The target is an ABM domain-containing protein from Arthrobacter.

Target sequence: MRSSCWSDVPLPRKKPKLILEHATLTIRPDGHEAFLAAFPQIRAHLVASRGCRSVDLYPSVDREDVYLLRVAWDTLEDHTEVFPGSEHGRAVLAELQDHVQSLDIVHFGGVPVSTSA

Starting nanobody, numbered sequentially along the chain: EVQLVESGGGVVQPGGSLRLSCAASGFTSGYGDMYWYRQAAGIERELIASIYVNGQTLYVDSVKGRFTISRDNSENTMYLQMNSLRAEDTGLYYCAKANPFTSGEMDKLDGNPDVWGQGTLVTVSS

In silico complex, binder last:
Amino acid sequence: MRSSCWSDVPLPRKKPKLILEHATLTIRPDGHEAFLAAFPQIRAHLVASRGCRSVDLYPSVDREDVYLLRVAWDTLEDHTEVFPGSEHGRAVLAELQDHVQSLDIVHFGGVPVSTSA
Amino acid sequence: EVQLVESGGGVVQPGGSLRLSCAASGFTSGYGDMYWYRQAAGIERELIASIYVNGQTLYVDSVKGRFTISRDNSENTMYLQMNSLRAEDTGLYYCAKANPFTSGEMDKLDGNPDVWGQGTLVTVSS
């Protein structure tokens, strides 16, 4: 979340909240290079998906087989209902099934608590 | 909204065969990971077979070698071919679908379904 730059200015009217998907990906044994080679395709499909605003991948600094995939969505339903049934969602799923051992997914609201007044 | 409708259940003698169908509607672009469950009277639903987007299939031991899950993407239909049926296979058979982008193991047989069909009854008796 890029919260500090945007939270300093009062909004002129109510803005739709974005949803932050945090997906912790545990990569299959010895699959590190193959996963990173596949990620540009995964990213391209996510970026092309309805409601997707941004896609970032971060390596864990203390667990070598773990990455954080962080995706911003217009709505929760764009990720949980529309994306899985789409061509893009199916393509991403196939790549994840090939490279990823497990997922841990949590969704967050996009409005920082410190901006609630 | 996704709807799943099972068909093909019926009464069959031990050793017989049945083919179940699961028609999916309400999707705009097809379907992802799908599952067959069954429920005998007085018992919790049990997962029996899975078919994944990447083409993998998984079966529980009690049906392995006798049941085959398959799908026809052009018809948005999943099938369960059941051969060598036994009395213990009697029950309600449900197709199910899960959002695959949820927490858990990617190779996990149980996909934690969120959409269920109404069920089709299979009775194996002489």
């Amino acid at each position: 979340m890029r919260s500090s730059c945007w939270s300093d200015v009062p909004l002129p009217r109510k803005k739709p909240k974005l949803i932050l998907e945090h997906a912790t990906l545990t990569i299959r044994p010895d699959g590190h290079e193959a996963f990173l080679a596949a990620f540009p395709q995964i990213r391209a499909h996510l970026v092309a998906s309805r409601g997707c605003r941004s896609v970032d991948l971060y390596p864990s600094v203390d667990r070598e087989d773990v990455y954080l995939l962080r995706v911003a969505w217009d709505t929760l339903e764009d990720h949980t209902e529309v994306f899985p049934g789409s061509e893009h969602g199916r393509a991403v799923l196939a790549e994840l099934q090939d490279h990823v051992q497990s997922l841990d997914i949590v969704h967050f609201g996009g409005v920082p608590v410190s901006t609630s007044a | 909204e996704v709807q799943l409708v099972e068909s093909g259940g019926g009464v069959v003698q031990p050793g017989g065969s049945l083919r179940l169908s699961c028609a999916a509607s309400g999707f705009t672009s097809g379907y992802g990971d799908m599952y067959w469950y069954r429920q005998a009277a007085g018992i919790e639903r049990e997962l029996i077979a899975s078919i994944y987007v990447n083409g993998q299939t998984l079966y529980v031991d009690s049906v392995k070698g006798r049941f085959t899950i398959s799908r026809d993407n052009s018809e948005n239909t999943m099938y369960l071919q059941m051969n060598s049926l036994r009395a213990e296979d009697t029950g309600l058979y449900y197709c199910a679908k899960a959002n695959p982008f949820t927490s858990g193991e990617m190779d996990k047989l149980d996909g934690n379904p969120d959409v269920w069909g109404q069920g089709t009854l299979v009775t194996v008796s002489s």

All structures here are predicted, and every binding outcome is computed from their interfaces rather than measured.

## Round 1: Met106Phe

Met106Phe, in the binder's CDR3, is expected to leave affinity about the same. Both side chains rest against target Leu96, Gln97, Val100 and Leu103, and the backbone hydrogen bond to target Gln101 persists. The ring trades packing against target Gln101 for Leu93, and this largely hydrophobic patch seems to accept either residue. Methionine stays.

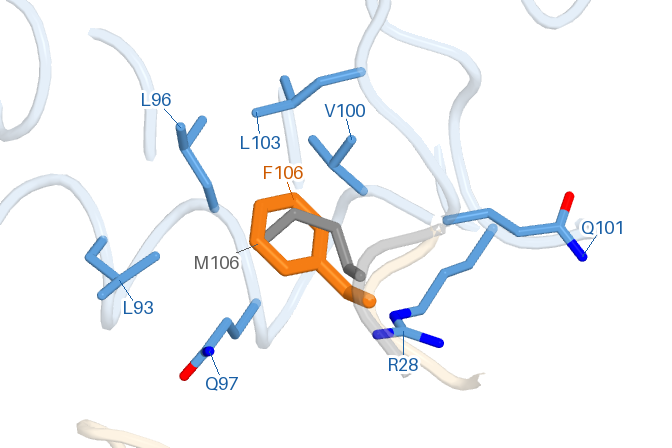
Met106Phe, with the old side chain in gray, the new one in orange, and target residues including Leu93, Leu96 and Leu103 in blue. Throughout, dashed lines are the polar contacts of just the one model drawn; the text follows the consensus of the predictions, so the two can differ.

## Round 2: Ser103Val

Ser103Val, also in CDR3, is expected to reduce affinity. The serine hydrogen-bonds to Asp104 and the backbone of Ile105 in a target strand. Valine has no hydroxyl, and its branched side chain may crowd that strand, though the variant cannot be placed reliably enough to tell. The change is dropped.

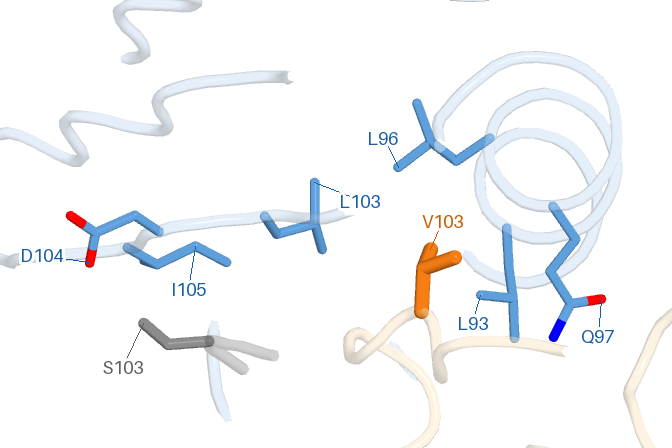
Ser103Val overlaid on the earlier design's pose, near target Asp104 and Ile105.

## Round 3: Asp33Val + Tyr52Ser + Glu105Lys

Together, Asp33Val + Tyr52Ser + Glu105Lys are expected to reduce affinity. In the binder, Asp33 of CDR1 hydrogen-bonds to target Gln97, while Tyr52 of CDR2 and Glu105 of CDR3 only graze the target. Valine's side chain cannot make that bond, but without a dependable model of the complex or separate tests, no single change can be blamed. None is kept.

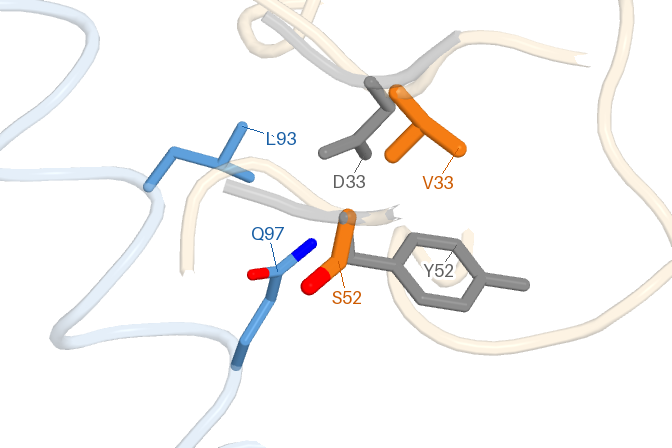
Asp33Val and Tyr52Ser overlaid on the earlier design's pose, with target Leu93 and Gln97.

## Round 4: Gly30Ser + Val53Pro + Met106Phe

The combination Gly30Ser + Val53Pro + Met106Phe is expected to reduce affinity. Binder Gly30 brushes target Gly85, and binder Val53 leans on Arg90 and Leu93 in a target helix. The new contacts are uncertain. Since Met106Phe alone is neutral, suspicion falls on the other two changes, either of which could restrict its loop's shape. The starting design remains the best so far.

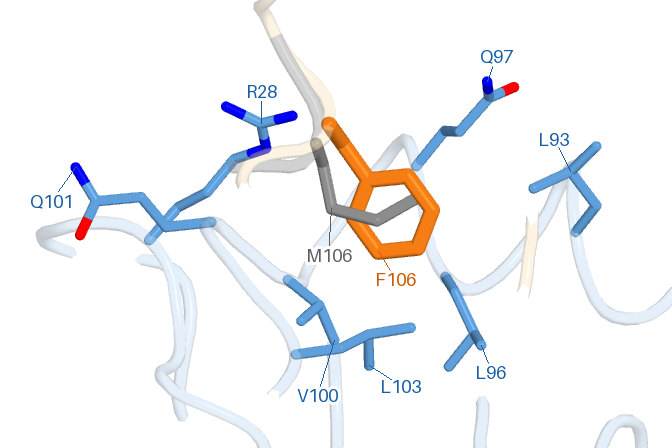
Met106Phe among target residues including Leu96, Val100 and Leu103.

## Round 5: Phe101Ile

In CDR3, Phe101Ile is expected to reduce affinity. The phenylalanine nestles between Phe83 and Pro84 of a target loop and Gly89, Val92, Leu93 and Leu96 of the adjoining helix. Isoleucine is hydrophobic too, but may lack the reach and flat face to span this site. Its placement is unresolved, and phenylalanine stays.

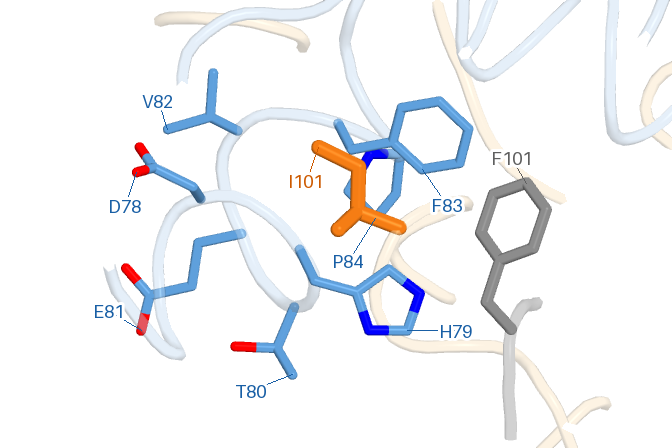
Phe101Ile overlaid on the earlier design's pose, with the target stretch from Asp78 to Pro84.

## Round 6: Tyr52Arg

Tyr52Arg, in CDR2, is expected to enhance affinity. Where tyrosine hardly reaches target Gln97, arginine lies against it. The long, flexible side chain also brings a positive charge near target Arg28, but the closer packing apparently outweighs any repulsion. This variant becomes the best design so far.

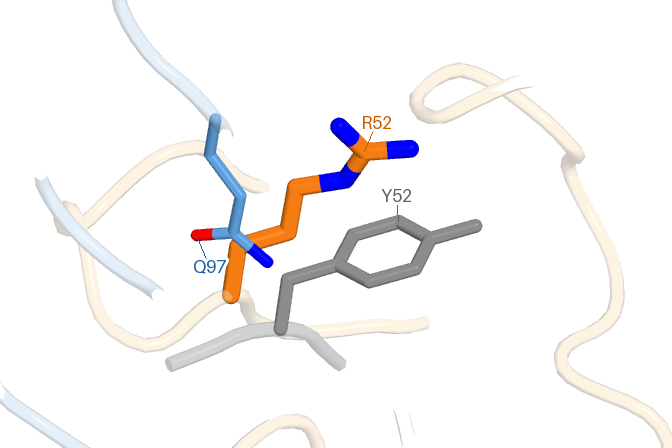
Tyr52Arg beside target Gln97.

## Round 7: Ser103Lys

Ser103Lys is expected to reduce affinity relative to the new best design. Lysine still touches target Asp104, but the serine's hydrogen bonds to that residue and to the backbone of target Ile105 disappear. Despite the opposite charges, no salt bridge forms in the model, perhaps because lysine is too long for a position so near the strand. Serine is retained.

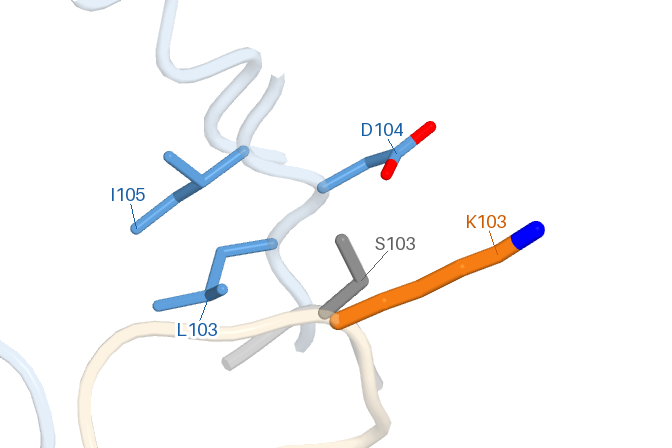
Ser103Lys with target Leu103, Asp104 and Ile105.

## Round 8: Gly32Tyr

Gly32Tyr, in CDR1, is expected to enhance affinity greatly. Glycine makes only glancing contact with target Leu93, whereas tyrosine settles against target Pro84, and aromatic rings often pair well with proline. The neighboring binder Tyr31 gains contacts with target Gly85, Ser86 and Glu87, although binder Pro100 leaves target Leu93. The benefit probably reflects this broader fit of CDR1. Tyr32 is carried forward alongside Arg52.

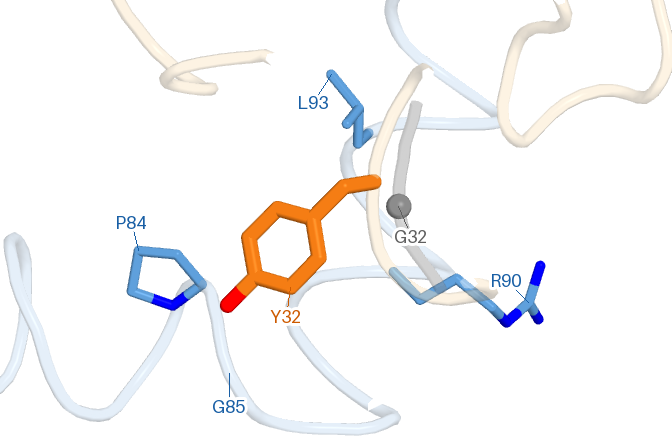
Gly32Tyr with target Pro84, Gly85, Arg90 and Leu93.

## Round 9: Phe101Tyr

With Phe101Tyr, affinity is expected to hold roughly steady. The ring occupies the same site among target Phe83, Pro84, Leu93 and Leu96, and the added hydroxyl hydrogen-bonds to the backbone of target Gly89 and Leu93. Those bonds may only repay the cost of taking a polar group out of water. The best design so far keeps phenylalanine.

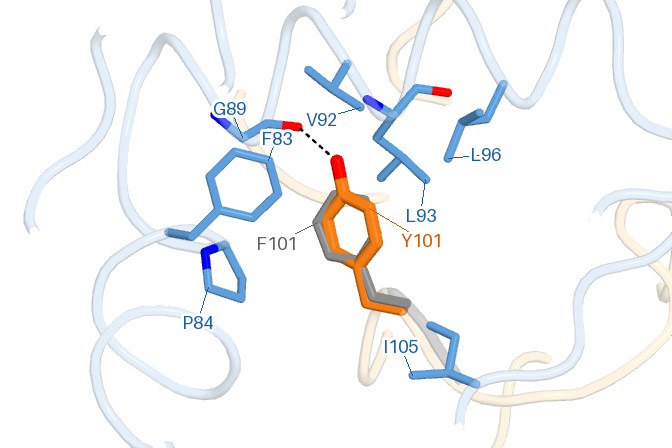
Phe101Tyr among target residues including Phe83, Pro84, Gly89 and Leu93.

## Round 10: Tyr31Leu + Tyr32Leu + Phe101Tyr

Tyr31Leu + Tyr32Leu + Phe101Tyr is expected to reduce affinity sharply. The two CDR1 tyrosines cover target Pro84 through Glu87, plus Arg90, and no trustworthy binding arrangement emerges for the variant. Because Phe101Tyr alone is tolerated, the leucines are the likelier cause, perhaps failing to replace the broad rings. Their individual effects cannot be separated, and all three changes are discarded.

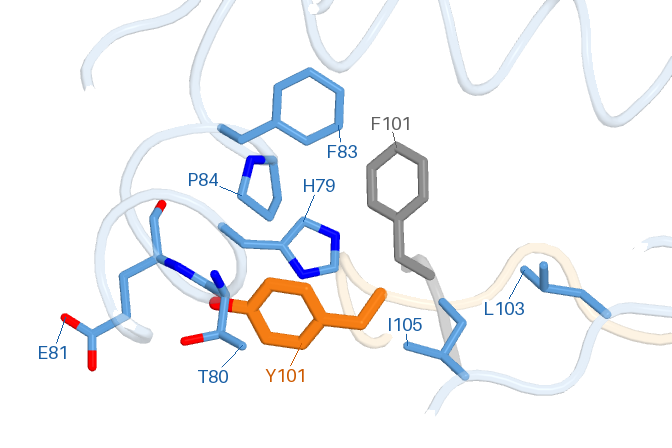
Phe101Tyr overlaid on the earlier design's pose, with target residues including Thr80, Phe83 and Pro84.

## Round 11: Asn54Ser

The CDR2 change Asn54Ser is expected to reduce affinity substantially. Asparagine sits against target Ala94 and Gln97, hydrogen-bonds to target Asp98, and bonds through its backbone to Gln97. Serine holds no lasting contact, and binder Val53 also loses its backbone bond to target Gln97. Though polar, serine seems too short to anchor this loop on the helix, so asparagine stays.

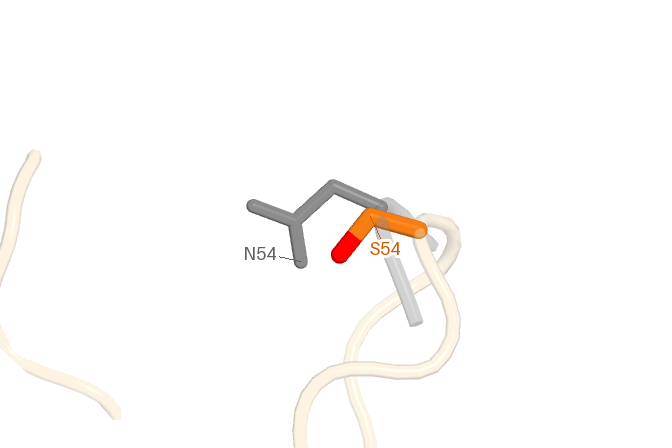
Asn54Ser, with the old binder overlaid on the new pose and no target residue near enough to draw.

## Round 12: Arg52Ser

Arg52Ser is expected to reduce affinity by a wide margin. Serine removes the positive charge near target Arg28, but also gives up the packing against target Gln97. Binder Asp33 loses its hydrogen bond to Gln97 as well, and binder Tyr31 parts from target Ser86 and Glu87. Arginine may therefore help seat neighboring residues, and it is kept.

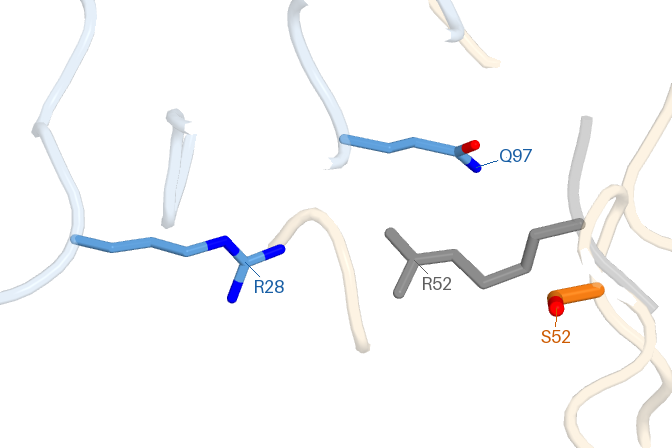
Arg52Ser with target Arg28 and Gln97.

## Round 13: Gln56Arg + Glu105Asn + Met106Phe

Made together, Gln56Arg + Glu105Asn + Met106Phe are expected to enhance affinity. In CDR3, Asn105 fits against target Gln101 and Ser102, which glutamate only skims, and Phe106 adds contacts with target Leu93 and Gln97. Nearby, binder Phe101 exchanges target Leu96 for Val92. In CDR2, Arg56 replaces a glutamine with no stable contact and puts a like charge near target Arg28, which does not explain a gain.

Closer CDR3 packing is a plausible cause, but Met106Phe alone is neutral in the starting design, so the credit belongs to the set. All three join the best design so far.

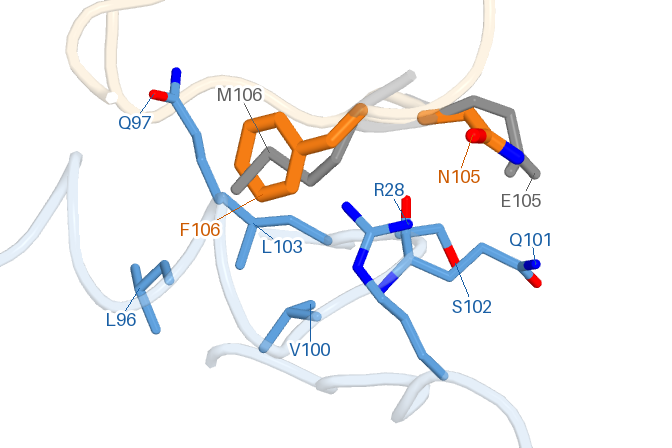
Met106Phe and Glu105Asn with target residues including Leu96, Gln97, Gln101 and Ser102.

## Round 14: Ser103Ala

Ser103Ala is expected to make little difference to affinity. The hydroxyl's hydrogen bonds are lost, but alanine rests against target Asp104, and binder Thr102 gains a backbone bond with target Ile105. Set beside the valine and lysine results, this suggests that small size matters more here than the hydroxyl. Serine remains.

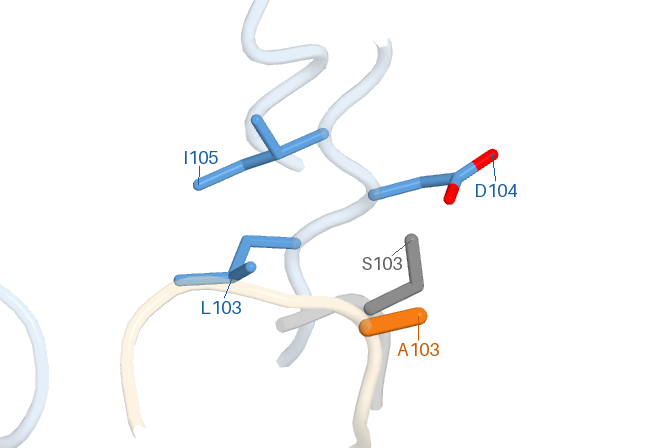
Ser103Ala beside target Leu103, Asp104 and Ile105.

## Round 15: Phe101Lys

Phe101Lys is expected to reduce affinity severely. The ring's packing against target Phe83, Pro84, Gly89, Val92 and Leu93 vanishes, and lysine makes just a backbone hydrogen bond to target Gln97. Binder Tyr31 also loses its hold on target Gly85 through Glu87. A flexible, charged side chain appears poorly suited to this hydrophobic site, and the change is not adopted.

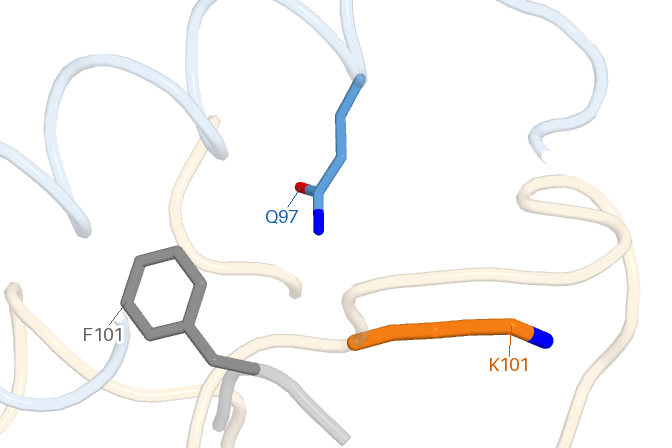
Phe101Lys near target Gln97, with the old binder overlaid on the new pose.

## What the predictions favor

The best design overall carries Gly32Tyr + Tyr52Arg + Gln56Arg + Glu105Asn + Met106Phe, which together are expected to enhance affinity greatly over the start.

Final sequence: EVQLVESGGGVVQPGGSLRLSCAASGFTSGYYDMYWYRQAAGIERELIASIRVNGRTLYVDSVKGRFTISRDNSENTMYLQMNSLRAEDTGLYYCAKANPFTSGNFDKLDGNPDVWGQGTLVTVSS

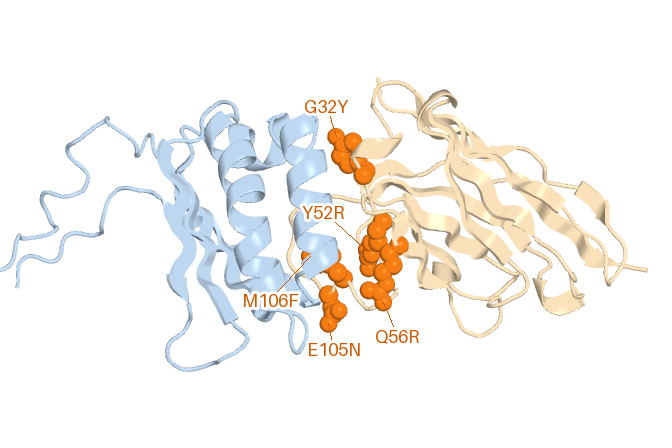
The final complex, with the target in pale blue, the binder in pale orange, and side chains that differ from the start as orange spheres.

The predictions favor aromatic rings along the target's loop and helix: binder Tyr31 and Tyr32 over target Pro84 through Glu87, and phenylalanine or tyrosine at binder position 101, between target Phe83 and Leu93. Binder position 106 accepts a large hydrophobic side chain, methionine or phenylalanine.

Around target Gln97 and Asp98, they favor polar side chains with enough reach, notably binder Arg52 and Asn54, accompanied by Asp33. Along the target strand, binder position 103 is best kept small, as serine or alanine. The best design also retains backbone bonds from binder residues 104 and 106 to that strand, and a salt bridge from binder Asp107 to target Arg28.

In the binder, the predictions argue against isoleucine or lysine at 101, valine or lysine at 103, serine at 52 or 54, and replacing both CDR1 tyrosines with leucine.